# Antibody side chains at the surface of an Mrr domain

This site poses a problem of mixed chemistry: exposed hydrophobic side chains lie among glutamates, lysines and arginines, spread over helices, strands and loops. A binder has to cover the nonpolar surface without stranding the charges beside it. The target is a restriction endonuclease type IV Mrr domain-containing protein from Bacillaceae, and the binder is an antibody Fv.

Target sequence: MNGYEFEHYLELLFNNNGIPALRTPSSGDFGADLVLEGYERVVVQAKRYKNKVGIKAVQEINSAKSYYKAHEAWVITNNFFTPQAVKLAEVTGVKLIDRNELANLILKFKKTDEVSNSG

Starting design: VH: QVQLVQSGAEVKKPGASVKVSCKASGYNIMRHPLNWMRQAPGQGLEWMGWIHPLLDKTTYADKFQGRVTFTLDTSISTAYMELSRLRSDDTAVYYCARTSRLGGPRKIAISIWGQGTLVTVSS VL: DVVMTQSPLSLPVTLGQPASISCRSSQSLLLGSGDNTLHWYLQKPGQSPQLLIYLASNRASGVPDRFSGSGSGTDFTLKISRVEAEDVGVYYCMQTRYTYYTFGQGTKLEIK

In silico complex, binder last:
Amino acid sequence: MNGYEFEHYLELLFNNNGIPALRTPSSGDFGADLVLEGYERVVVQAKRYKNKVGIKAVQEINSAKSYYKAHEAWVITNNFFTPQAVKLAEVTGVKLIDRNELANLILKFKKTDEVSNSG
Amino acid sequence: QVQLVQSGAEVKKPGASVKVSCKASGYNIMRHPLNWMRQAPGQGLEWMGWIHPLLDKTTYADKFQGRVTFTLDTSISTAYMELSRLRSDDTAVYYCARTSRLGGPRKIAISIWGQGTLVTVSS
Amino acid sequence: DVVMTQSPLSLPVTLGQPASISCRSSQSLLLGSGDNTLHWYLQKPGQSPQLLIYLASNRASGVPDRFSGSGSGTDFTLKISRVEAEDVGVYYCMQTRYTYYTFGQGTKLEIK
């Protein structure tokens, strides 16, 4: 699964679970991959990396938060964050969702799923 | 078959608190945001806030911040709204209402309403 | 907060005639997806509100096709092509684009 496919997966995951999500235009030149809307605006950076996610992702989404005038900014990865990224996220108020937290979120969606398989 | 059934009418004195229950059936209460609204006699609808169980997020309308608390007891599929330091102008019918998906991935709206709970605050 | 302004506030209508209700928002309700987060509710006498139209123009399940919604951005309209006795009640528009959600004042529809 590449980064584009990961963004699409997250968009579907949120939308199918009652959390409106829209992918940003393909360029990503403002540093957000998804926008969550419908209750509060949340800008999301999605990182599909072989290595730990560093401070750059936190810096980018924090800047995107200002551009999109969002209430919150998140970084979601299938991997983990460097200690420096965690420290920066704490100072900036950016929410980090690593592999374990993403897996827990997916399980929470599955456990609470009331779908009758036909929708 | 999806239903929200609320607790019965209450009469309270100024300064007291009230806790209104909203029992969900026909769906998993964890899957959908639950909103609270109120309607003073002869007046319009007012949104009080919501609880979003999947996101662990609770949002209170600014007017009620500091006086209202939303909670869930998932073991009995019941949501609660507690309003403290009641005033006579808190007399209203209080509603719980579920946000639902309505025919598409981003097609959501508040759709299922409880029957309402009259809370009367009188001195 | 986003102010939702309905017009008219009182709407007497002859049975079988059309009715139209306007709702204006102080801010645009248009999302990047193209959806407008504007919804219409009917509260019949003595009942809880019921959803009629969601996202400006979609009829909720079980709502008769004589009800239609239109508009985008800041200006929205609910139309009833032929008013029936069961349509009596108060109509509310509601926005859900911005925290804190807000309702219009309500439009009371009565048969004259």

All structures and outcomes here are computed predictions, with no binding measured. Numbering is sequential along each chain. Binder residues are marked VH or VL, and unmarked residues belong to the target. Each mutant is made from, and compared with, the incumbent, the best design so far.

## 1. VH R31T + VH R106W

VH R31 in CDR-H1 hydrogen-bonds to N17 and the backbone of F109 and T112. VH R106 in CDR-H3 forms a salt bridge with E11, rests on P20 and bonds to the A21 backbone. The mutant underperforms in silico. It cannot be placed reliably, so its contacts are unknown. Losing long, charged hydrogen-bond donors is a plausible cause, but neither change is isolated.

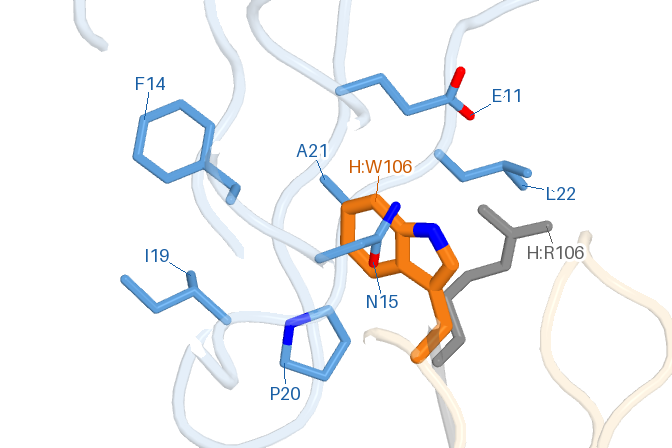
VH R106W overlaid on the earlier pose, with the old side chain gray, the new one orange and target residues, including E11, P20 and A21, blue. Throughout, dashed lines are the polar contacts of just the one model drawn; the text goes by what most predictions agree on, which may be fewer bonds.

## 2. VH Y27K

VH Y27 in CDR-H1 only grazes E114. With lysine there, the design underperforms the incumbent and has no dependable pose. So slight an original contact does not explain the result.

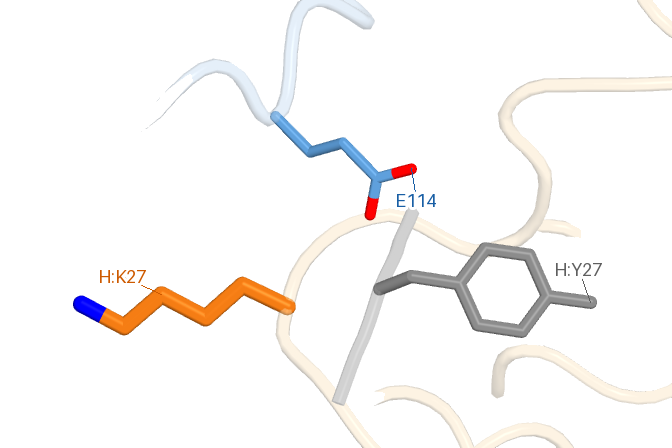
VH Y27K near E114, overlaid on the earlier pose.

## 3. VL L31I

VL L31 in CDR-L1 lies against E37. The mutant outperforms the starting design in silico and becomes the incumbent. Isoleucine also meets E37, while the VH R106 salt bridge to E11 and the VH L54 backbone bond to K108 disappear. These contacts leave the gain unexplained.

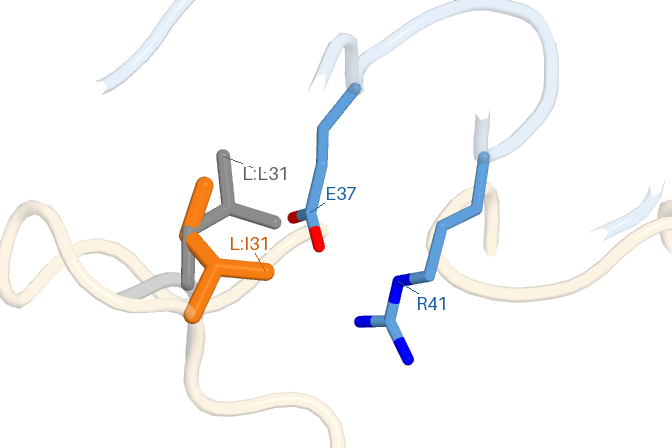
VL L31I with E37 and R41.

## 4. VH H52F + VL I31L

VH H52 in CDR-H2 touches I19 and Y39, and VL I31, which returns to leucine, touches E37. This pair outperforms the incumbent by a wide margin and is carried forward.

In a shifted pose, VH F52 sits against Y39 and VL L31 has no persistent contact. VH H32 gains a hydrogen bond to Y39, while CDR-H3 leaves P20. Phenylalanine probably suits this hydrophobic patch better than the more polar histidine. Since the VL change merely restores the starting residue, VH H52F alone separates this design from the start and appears to supply the gain.

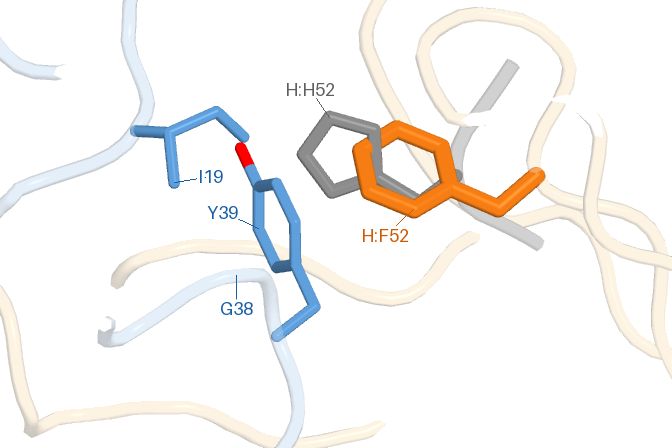
VH H52F with I19, G38 and Y39.

## 5. VH W50Y + VH T99V

VH W50 in CDR-H2 leans on E40, and VH T99 in CDR-H3 on Y39. Together the changes underperform in silico. Both new residues keep those partners, and VH Y50 adds a hydrogen bond to E40. However, Y39 loses its contacts with VH H32, VH F52 and VH R101, meeting VH I110 and VL Y101 instead. This rearrangement may cost more than the new bond returns, and either change could be responsible.

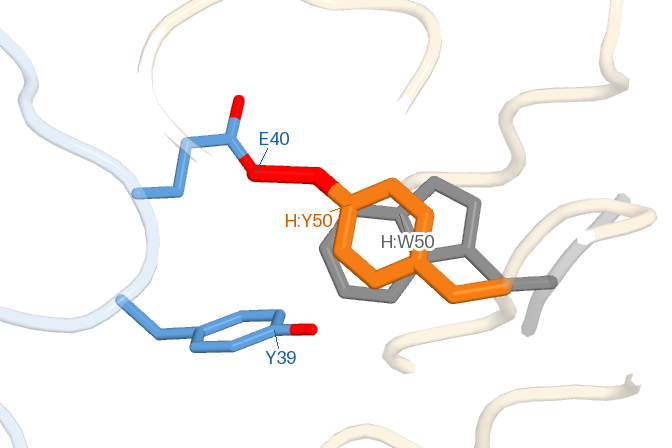
VH W50Y with Y39 and E40.

## 6. VL G32Q

VL G32 in CDR-L1 has no lasting contact with the target. The glutamine mutant underperforms the incumbent. Its side chain reaches Y68, but the pose moves, bringing VL R97 near the likewise positive R41 and breaking the bonds from VH H32 to Y39 and from VH R31 to the T112 backbone. A polar amide may offer too little here to offset the move.

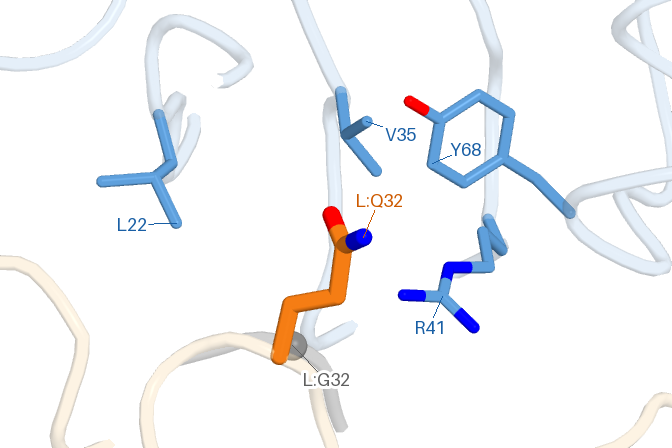
VL G32Q with L22, V35, R41 and Y68, the old binder overlaid on the new pose.

## 7. VL G32Y + VL T37A

Neither VL G32 nor VL T37, both in CDR-L1, engages the target consistently. In silico the double mutant outperforms the incumbent, and both changes are kept.

The pose shifts, and VL Y32 nestles against L22, T24, V35 and Y68, with its backbone hydrogen-bonded to E37. CDR-H3 returns to P20, although VH H32 loses its bond to Y39. Covering this largely nonpolar patch is a likely benefit. VL A37 makes no regular contact, but an indirect contribution cannot be excluded.

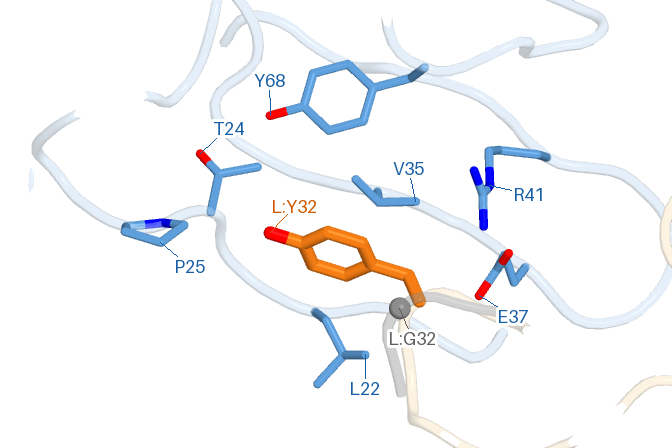
VL G32Y with L22, T24, V35, E37 and Y68, the old binder overlaid on the new pose.

## 8. VH R31N + VL R97W

VH R31 hydrogen-bonds to N17, T112 and the F109 backbone. VL R97 in CDR-L3 lies against R41 and bonds to the backbone of Y68 and K69. Replacing both gives a design that underperforms in silico.

VH N31 retains only T112 as a partner, and VL W97 touches R41 and K69 without the backbone bonds. The lost hydrogen bonds may outweigh relief from charge repulsion, though the changes cannot be judged separately.

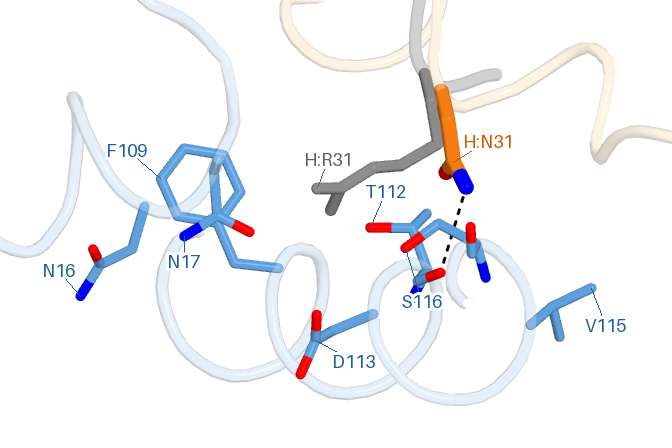
VH R31N with N17, F109 and T112.

## 9. VL L30V + VL Y32F

VL L30 brushes R41, while VL Y32 covers L22, T24, V35 and Y68. The mutant performs on a par with the incumbent, which stays. Both replacements reproduce the earlier contacts, suggesting that the tyrosine hydroxyl is dispensable.

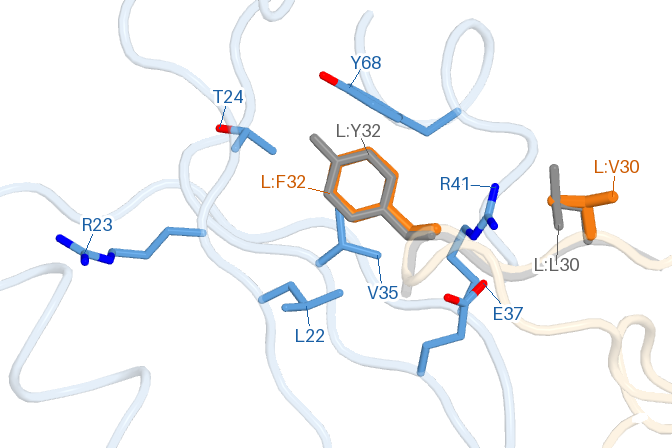
VL L30V + VL Y32F with L22, T24, V35, R41 and Y68.

## 10. VL Y32V

This change removes the VL Y32 ring from the patch around L22 and Y68. The computed outcome is about level, and tyrosine is retained. Valine touches L22 and E37 and preserves the backbone bond to E37, but gives up T24, V35 and Y68. A smaller hydrophobic side chain therefore seems sufficient in this background.

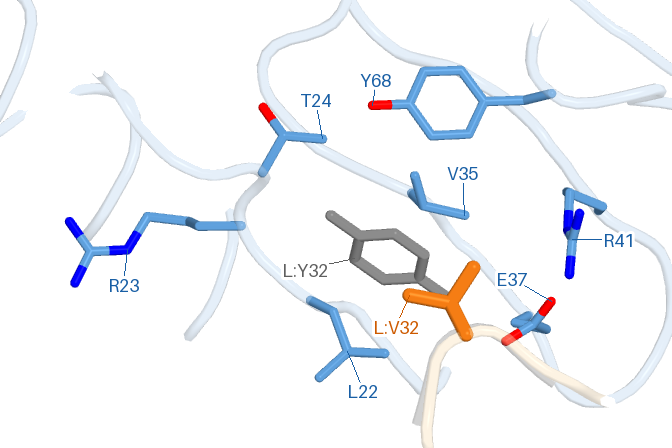
VL Y32V with L22, V35, E37 and Y68.

## 11. VH Y27R + VL L31D

VH Y27 now has no stable target contact, and VL L31 rests against E37. In silico, the pair underperforms. VH R27 gains a hydrogen bond to S116, while VL D31 puts a negative charge beside E37, and VL R97 loses its bond to the K69 backbone. Repulsion between the carboxylates is a likely cost. The arginine may also contribute, given the result with lysine at that position.

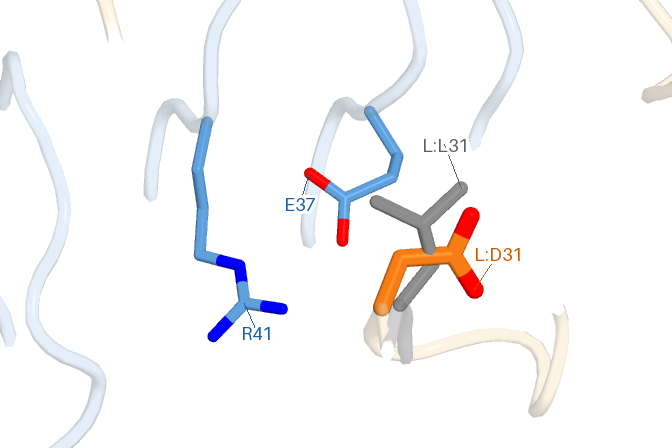
VL L31D with E37 and R41.

## 12. VH P53Q

VH P53 in CDR-H2 hydrogen-bonds to K108 through its backbone. Glutamine roughly matches the incumbent and is not adopted. The same bond persists, probably because a backbone carbonyl is available with either side chain.

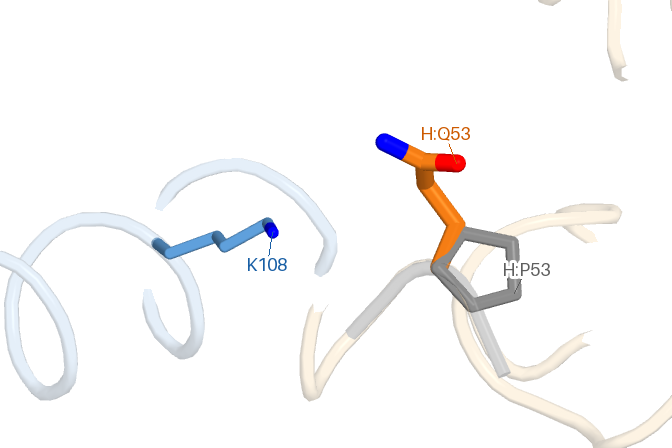
VH P53Q with K108.

## 13. VL Y101S

VL Y101 in CDR-L3 presses against Y39 and hydrogen-bonds to its backbone. The serine version underperforms in silico. It makes no sustained contact, and VH F52 loses Y39 while VH W50 loses E40. The large ring seems both to hold this target loop and to support the neighboring VH contacts.

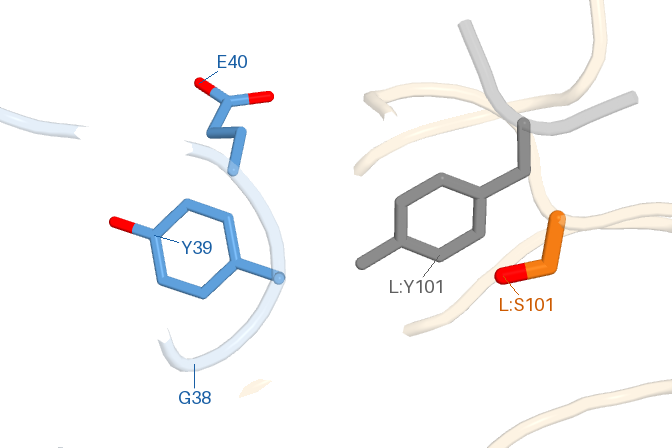
VL Y101S with G38, Y39 and E40.

## 14. VH G26R

VH G26 in CDR-H1 has no regular partner on the target. Arginine makes little difference in silico, so the incumbent stands. The new side chain finds no partner either, which probably explains why it is tolerated.

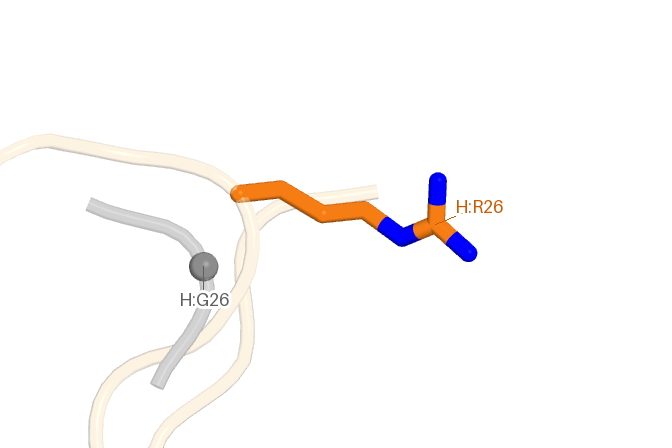
VH G26R, with no target residue close enough to draw.

## 15. VH Y27T

Threonine replaces VH Y27, which lacks a consistent contact in the incumbent. The two designs come out about even, and tyrosine stays. VH T27 skims E114, and VH R101 gains a bond to the N15 backbone. The ring appears unnecessary. Positive charge may instead be the trouble in the lysine and arginine mutants, although the contacts do not show why.

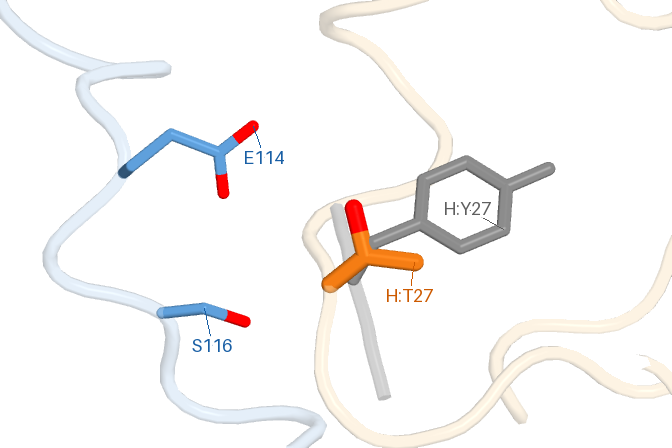
VH Y27T with E114 and S116.

## The best design and what the target favors

Mutant 7 is the best overall. It differs from the start by VH H52F + VL G32Y + VL T37A, far outperforms it in silico and has a confidently predicted interface.

Final design: VH: QVQLVQSGAEVKKPGASVKVSCKASGYNIMRHPLNWMRQAPGQGLEWMGWIFPLLDKTTYADKFQGRVTFTLDTSISTAYMELSRLRSDDTAVYYCARTSRLGGPRKIAISIWGQGTLVTVSS VL: DVVMTQSPLSLPVTLGQPASISCRSSQSLLLYSGDNALHWYLQKPGQSPQLLIYLASNRASGVPDRFSGSGSGTDFTLKISRVEAEDVGVYYCMQTRYTYYTFGQGTKLEIK

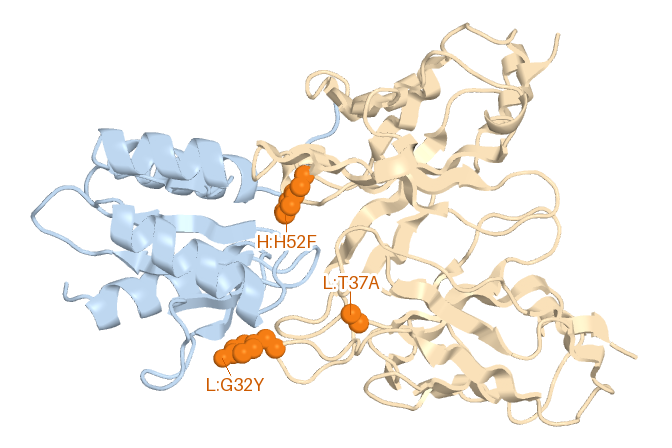
The final complex, with the target pale blue, the binder pale orange and side chains that differ from the start as orange spheres.

The predictions favor aromatic and nonpolar residues around Y39 and I19, supplied by VH W50, VH F52, VH L55 and VL Y101. The evidence is clearest for VH F52 and VL Y101. Near L22, tyrosine, phenylalanine and valine serve about equally at VL position 32, all with a backbone bond to E37 and all tested alongside VL A37.

Polar contacts complete the modelled interface. VH R31 and VL R97 reach the target backbone, and arginine looks preferable at both, though neither is changed alone. VH D56 pairs with K108, and VH K57 with E40 and E72, but no mutant tests these salt bridges. VH positions 26 and 53 tolerate the substitutions tried.

The predictions disfavor serine in place of VL Y101, glutamine at VL position 32 and lysine at VH position 27. Less certainly, they also argue against an acidic residue beside E37 and against disturbing the contacts around Y39 in exchange for a new hydrogen bond.